# Substitutions in a minibinder against a Reichenbachiella DUF1684 protein

The starting design was a 67-residue minibinder that lay with its third helix against a DUF1684 domain-containing protein from Reichenbachiella. All structures and binding outcomes described here were computed, not measured.

Target sequence: MACEPKQSSVSYEDYIANHRKETHEFMNVSDDSPFVGVDSTISLNYYPVDQKFRVIATIKRIQNGGQLTLGTSDGVSRVYDKHALLEFEINEKPLQLLVLKGEKSEGLFLAFSDLTNDNTTYGGGRYINLNFSDQAEKITLDFNLAYNPYCEYNATYSCPLPPLENYLKVAIAAGEKLYK

Starting design: QENPLGFTEEQFTPEVREALKLVEKLHEKGISKETTRAILKEKYKDDDYLFVIAILYLIVIYNRNGQ

Structure prediction before any mutation:
């Protein structure tokens, strides 16, 4: 079997470190940060980078799949379109995640729960940003980039909660951890 | 809220309803978020699915908009 091209471990780890550095700067400097008005420098907590949680997912697009209603952290329901299923494996266990799309110009939305929630990671689940074309058949799904909804930091935000379909019965020991 | 977690009718099993009502009852009694979390951890220690659901609902109930 031909190996996929790999970045060196230094290159991939540098990529994640740079992403985390940019996040740190955004959280402390940007007017759009959930920490606006906080007088002290904040730092987020992360799992160590683990390439085992960087996987290739197969995209199964959902046509005419209808809508799904999600709860939010402040109890206001929100409606999303079902967009695609991502199929992948972690430790040879087949898993899937439902990708949602918000109305109008909102992008793709992926929220998930796993066995780490409310232990080492936020109990309200975590998000991964996705962007893939209509023609894409596969994407890199990288849980090292999983991040907390803003409502973990600031309860005035209304954050969609993961659908029950996106409860992964594994520990995703990657990405952002509990902030406090 | 009629459907605060966005559940389908099939997802509202008796066990799920019981978990949600427990969170509501503890909140109505003035039990702190941390004490409620500990109660849920013990009660659902053998059922990760119900624990995750209960924690999602704890967030809904205890993170009320204070405006």
């Amino acid at each position: 079997m031909a190996c996929e091209p790999k970045q060196s471990s230094v290159s991939y780890e540098d990529y994640i470190a740079n992403h985390r550095k940019e996040t740190h700067e955004f959280m402390n400097v940007s007017d759009d940060s959930p920490f606006v008005g906080v007088d002290s420098t904040i730092s987020l907590n992360y799992y160590p980078v683990d390439q085992k949680f960087r996987v290739i997912a197969t995209i199964k697009r959902i046509q005419n799949g209808g809508q799904l209603t999600l709860g939010t952290s402040d109890g206001v329901s929100r409606v999303y379109d079902k967009h695609a299923l991502l199929e992948f494996e972690i430790n040879e266990k087949p898993l899937q995640l439902l990708v949602l799309k918000g109305e109008k110009s909102e992008g793709l939305f992926l929220a998930f729960s796993d066995l780490t929630n409310d232990n080492t990671t936020y109990g309200g689940g975590r998000y991964i940003n996705l962007n893939f074309s209509d023609q894409a058949e596969k994407i890199t799904l990288d849980f090292n980039l999983a991040y907390n909804p803003y409502c973990e930091y600031n309860a005035t935000y209304s954050c969609p909660l993961p659908p029950l379909e996106n409860y992964l019965k594994v520990a995703i020991a990657a990405g952002e951890k509990l902030y406090k | 809220q009629e459907n605060p977690l966005g559940f389908t009718e099939e997802q509202f099993t008796p066990e799920v309803r019981e978990a949600l009502k427990l969170v509501e009852k503890l909140h109505e009694k003035g039990i702190s978020k941390e004490t409620t979390r500990a109660i849920l951890k013990e009660k659902y220690k053998d059922d990760d699915y119900l624990f995750v659901i209960a924690i999602l609902y704890l967030i809904v109930i205890y993170n009320r908009n204070g405006q």

Helix 3 rested mainly on target loops. Binder Asp48 met target Leu115, Tyr49 and Val52 met target Tyr167, and Ile53 met target Leu164. Binder Phe51, Ile55, Leu56 and Ile59 covered a surface formed by target Ser73, Asp118, Tyr122, Gly123, Gly124 and Leu161. From helix 2, Arg37 made a salt bridge with target Asp118. In the binder's N-terminal loop, Gln1 and Leu5 hydrogen-bonded to the target backbone at Gly75 and Gly71, respectively, while Phe7 and Gln11 leaned on target Leu164. Each candidate was made from, and compared with, the best design so far, called the reference.

Candidate 1. Relative to the reference, Val60Leu made the design a poorer predicted binder. Val60, in helix 3, had grazed target Thr72, Ser73, Gly75 and Leu161. Leucine made equally light contact, trading Ser73 for Gly71. Packing shifted elsewhere: binder Ile53 and Leu56 replaced Val52 on target Tyr167, and Ile59 left target Tyr122. The longer side chain may have nudged the helix out of its seat.

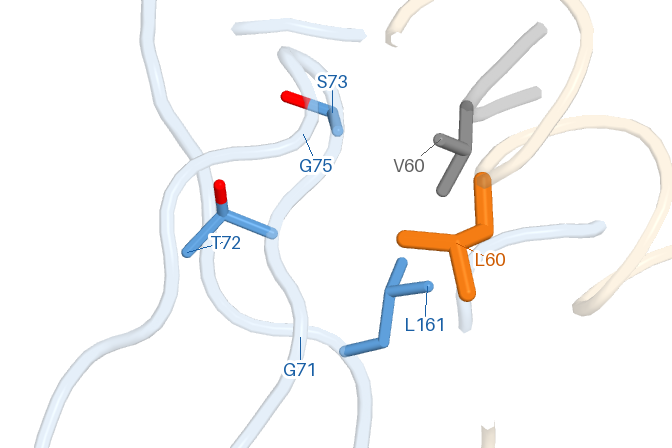
Val60Leu near target Gly71, Thr72, Ser73, Gly75 and Leu161, with the old side chain gray, the new one orange and target residues blue. In every panel, a dashed line is a polar contact in that particular model; a bond that most other predictions lack is treated as absent in the text.

Candidate 2. Val52Ile was predicted to be affinity-preserving. This helix 3 position lay against target Tyr167 with either side chain, and the extra methyl group found no new packing partner. The starting design remained the reference.

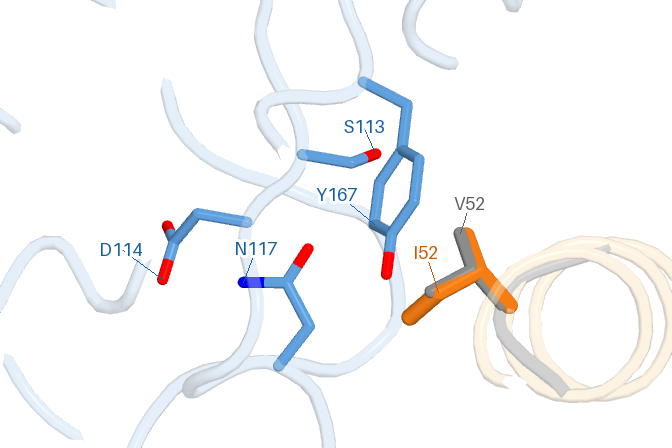
Val52Ile with target Ser113, Asp114, Asn117 and Tyr167.

Candidate 3. Taken on its own, Tyr49Leu appeared to favor binding in the model. Near the start of helix 3, leucine rested on target Tyr167 just as tyrosine had. An aliphatic side chain can sit well against an aromatic ring, but the unchanged contact did not explain the gain. Tyr49Leu was carried forward.

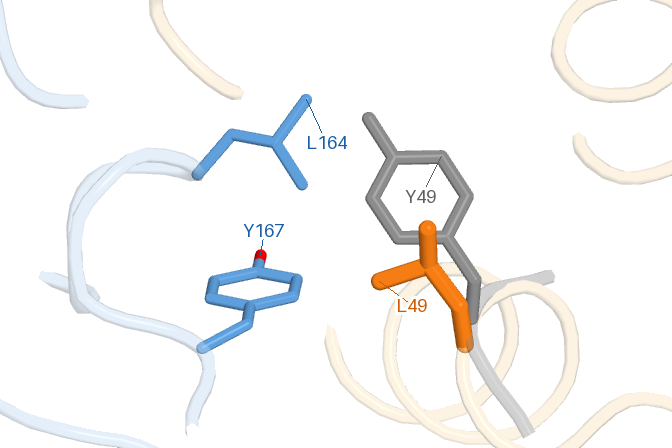
Tyr49Leu with target Leu164 and Tyr167.

Candidate 4. Val52Ile was evaluated again, now alongside Leu49, and it helped predicted binding. Its partner was still target Tyr167. Binder positions 49 and 52 lay about a helical turn apart and shared that ring, so the smaller residue at 49 may have let isoleucine settle more favorably. The reference now carried both Tyr49Leu and Val52Ile.

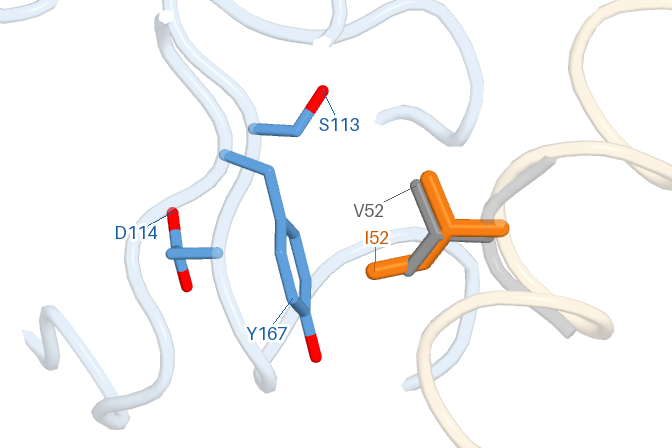
Val52Ile with target Ser113, Asp114 and Tyr167.

Candidate 5. The modelled interaction of the Arg64Tyr variant lost strength against the reference. Arg64, late in helix 3, had only brushed target Asp74, whereas tyrosine packed against it. The closer contact came at the cost of a positive charge near a carboxylate, and that attraction may have been worth more than the packing. Arg64 was kept.

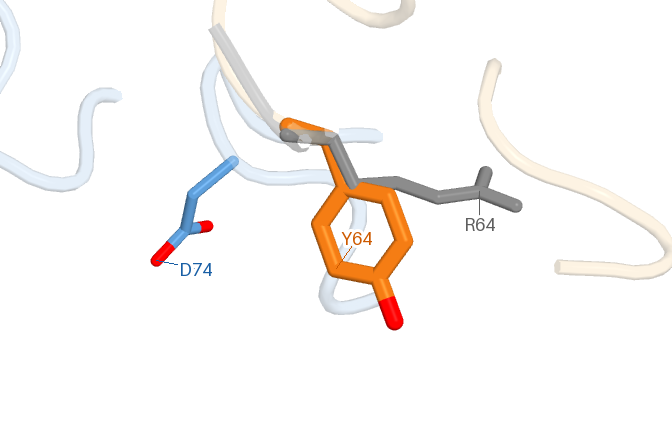
Arg64Tyr beside target Asp74.

Candidate 6. In the computed complex, Val60Ala was a strongly affinity-reducing change. In this reference, Val60 sat against target Ser73. Alanine gave up that packing, although its backbone formed a hydrogen bond with the backbone of target Gly75. Binder Ile53 and Leu56 gained contact with target Tyr167, while a hydrogen bond that the reference made from the backbone of binder Asn3 to target Ser77 disappeared. The new contacts apparently could not replace the space that valine had filled.

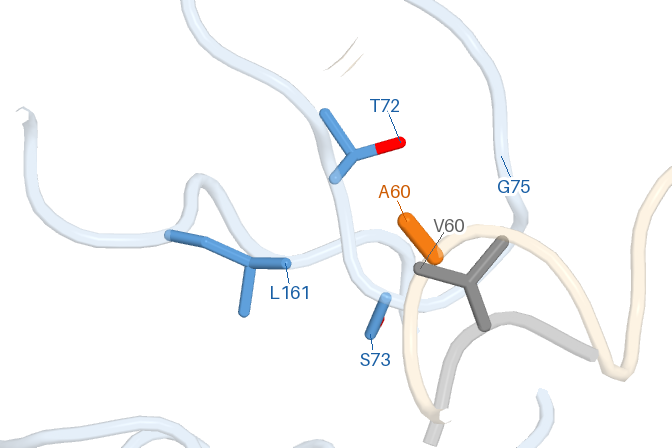
Val60Ala among target Thr72, Ser73, Gly75 and Leu161.

Candidate 7. Val60Ile gave a poorer predicted binder than the reference. Isoleucine leaned on target Leu161 instead of Ser73, and binder Asn3 again lost its bond to target Ser77. With leucine, alanine and isoleucine all falling short, the site seemed to select for size, with valine the best fit of those tried.

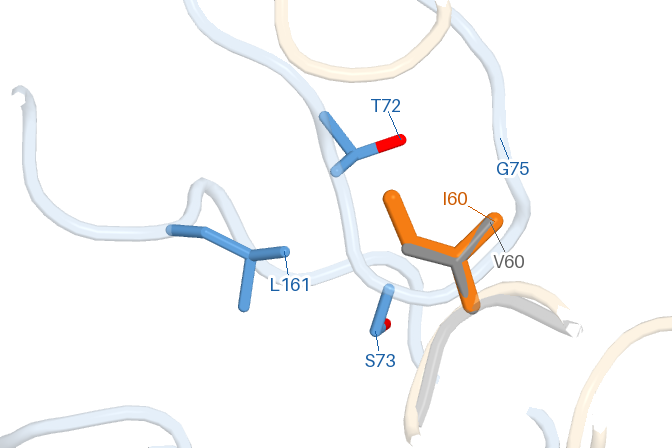
Val60Ile among target Thr72, Ser73, Gly75 and Leu161.

Candidate 8. Leu49Ala was computed to be affinity-lowering. Alanine still reached target Tyr167, but a lone methyl group probably covered less of the ring than leucine had. The bond between binder Asn3 and target Ser77 was also lost. Leu49 stayed.

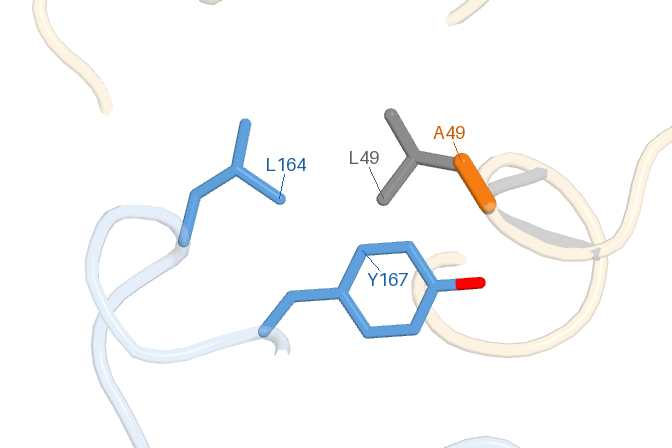
Leu49Ala with target Leu164 and Tyr167.

Candidate 9. By itself, Ile52Leu appeared to disfavor binding in the prediction. Leucine kept the contact with target Tyr167 and added target Asn117, while binder Ile53 and Leu56 also came onto Tyr167. These added contacts did not account for the decline. The beta-branched shape shared by isoleucine and valine may have suited the site better, and Ile52 was retained.

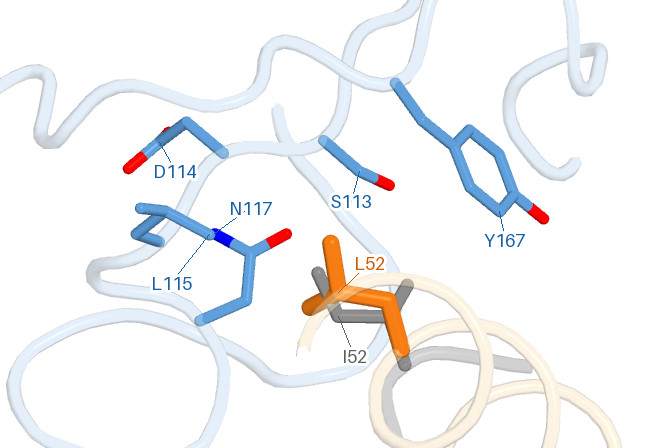
Ile52Leu with target Ser113, Asp114, Leu115, Asn117 and Tyr167.

Candidate 10. Binding was modelled for Ile53Arg, which hurt it severely. Ile53 had made a hydrophobic contact from helix 3 to target Leu164. The arginine variant could not be placed reliably on the target, so its contacts were unknown. A long, charged side chain was plausibly costly to bury against this nonpolar patch.

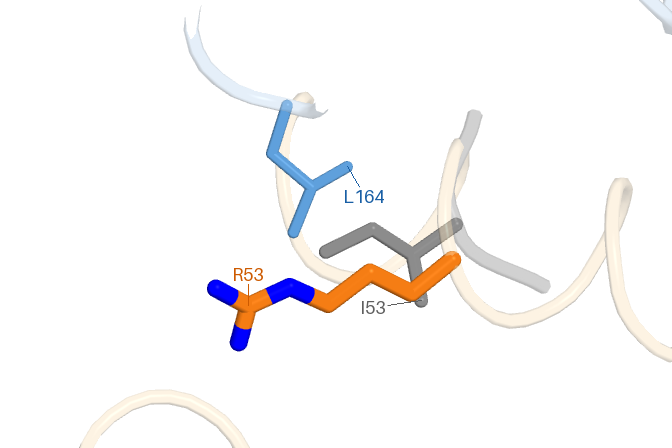
Ile53Arg with target Leu164.

Candidate 11. With Leu5Asn, the predicted interaction was far weaker than that of the reference. Leu5, in the N-terminal loop, had formed a main-chain hydrogen bond with Gly71 in a target strand. Asparagine only skimmed Gly71, and binder Asn3 lost its bond to target Ser77. Since both bonds involved the binder's backbone, the leucine side chain may have acted indirectly, by holding the loop in position.

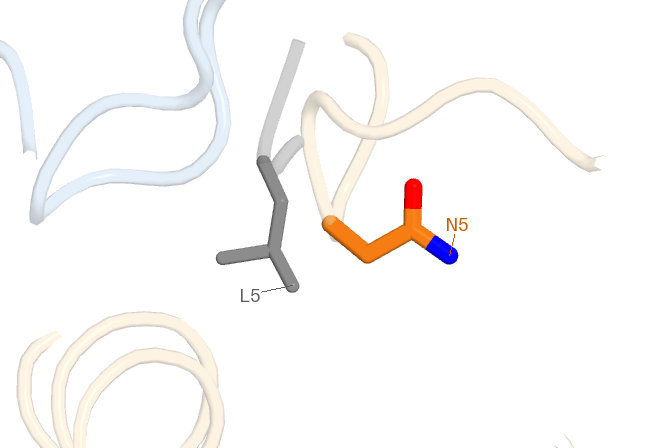
Leu5Asn, with the old binder laid onto the new pose and no target residue near enough to be drawn.

Candidate 12. For the modelled complex, Leu49Lys was an affinity-neutral change. Lysine maintained the contact with target Tyr167 and also reached target Leu164. Its methylene chain could presumably supply the nonpolar surface that alanine had lacked, while leaving the charge exposed to solvent. The substitution was not carried forward.

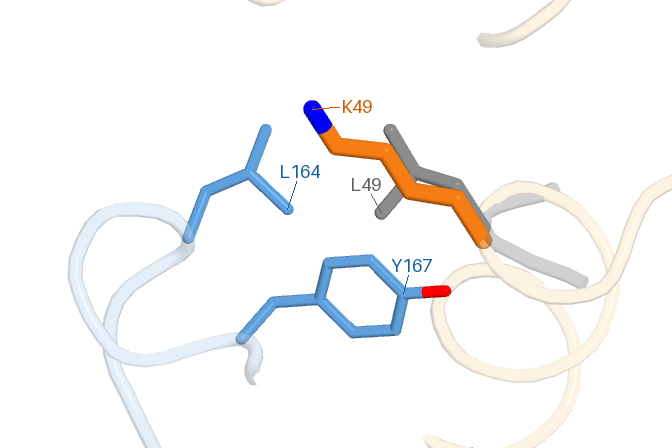
Leu49Lys with target Leu164 and Tyr167.

Candidate 13. Relative to the reference, Ile55Ala made the design a much poorer predicted binder. From the middle of helix 3, Ile55 had spanned target Asp118 and Gly123, whereas alanine reached only Asp118. Glycine leaves its backbone open to close packing by a bulky neighbor, and shortening the binder side chain probably left a gap there.

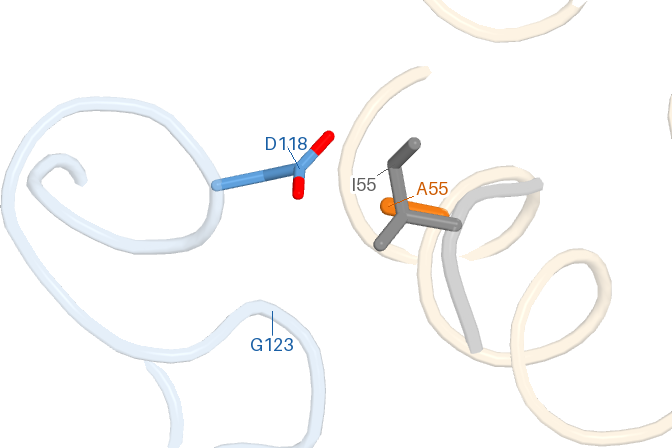
Ile55Ala with target Asp118 and Gly123.

Candidate 14. Gly6Tyr was predicted to be affinity-enhancing. Gly6, in the N-terminal loop, had made only glancing contact with target Thr69, Leu70 and Gly71. Tyrosine lay across the target strand residues Thr69, Gly71, Val76 and Ser77, and binder Gln11 gained a hydrogen bond to target Glu165. The backbone bonds from binder Asn3 to target Ser77 and from binder Leu5 to target Gly71 were lost. A broad ring covering these small residues seemed to outweigh that loss, and Gly6Tyr joined the reference.

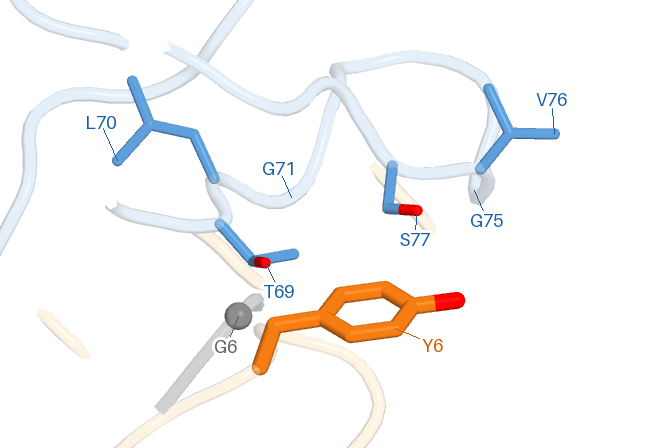
Gly6Tyr with target Thr69, Leu70, Gly71, Gly75, Val76 and Ser77.

Candidate 15. Taken alone, Leu49Tyr, a return to the starting residue, appeared binding-neutral in the model. Both side chains rested on target Tyr167. Leucine's earlier advantage was no longer evident with Ile52 and Tyr6 present, which suggested that it depended on the surrounding sequence, though the contacts did not show how. Leu49 remained in the reference.

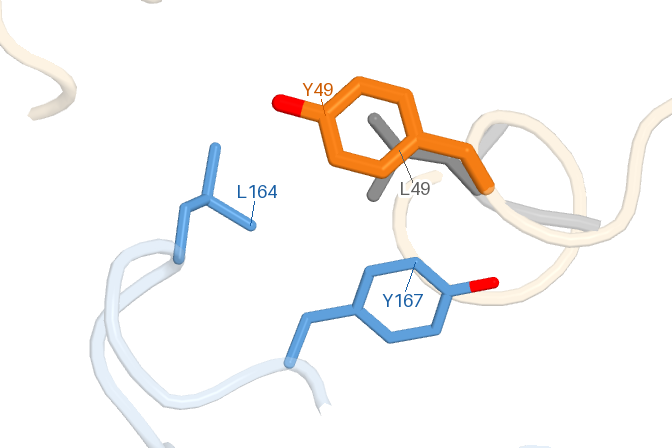
Leu49Tyr with target Leu164 and Tyr167.

The best design overall was candidate 14, which carried Gly6Tyr, Tyr49Leu and Val52Ile. It was predicted to bind far better than the starting design, and its interface was modelled with confidence.

Final design: QENPLYFTEEQFTPEVREALKLVEKLHEKGISKETTRAILKEKYKDDDLLFIIAILYLIVIYNRNGQ

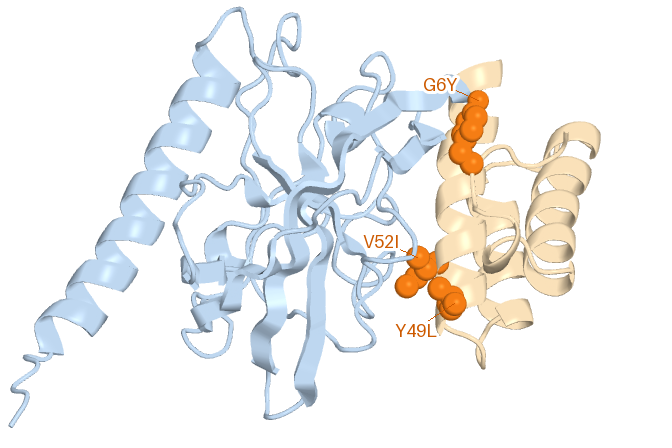
The whole final complex, with the target pale blue, the binder pale orange and the side chains that differ from the start shown as orange spheres.

Taken together, the predictions favored a closely fitted hydrophobic face on helix 3: Ile53 against target Leu164, Ile55 across target Asp118 and Gly123, and Val60 against target Ser73. At target Tyr167, they favored beta-branched isoleucine at binder position 52, at least once Leu49 had been introduced. Position 49 was more tolerant, with leucine, lysine or tyrosine serving according to context. In the N-terminal loop, they favored leucine at 5 and an aromatic tyrosine at 6 to cover the target strands. Near target Asp74, positively charged Arg64 was preferred to tyrosine. The binder's Arg37 salt bridge and the packing by Phe7, Gln11, Asp48, Phe51, Leu56 and Ile59 persisted in the final design, but those positions were never varied.

The predictions argued most strongly against alanine at binder position 55 or 60, arginine at 53 and asparagine at 5. They also disfavored alanine at 49, leucine at 52, and the larger leucine or isoleucine at 60. On this target, the size and shape of a side chain appeared to be a better guide to predicted binding than added contacts alone.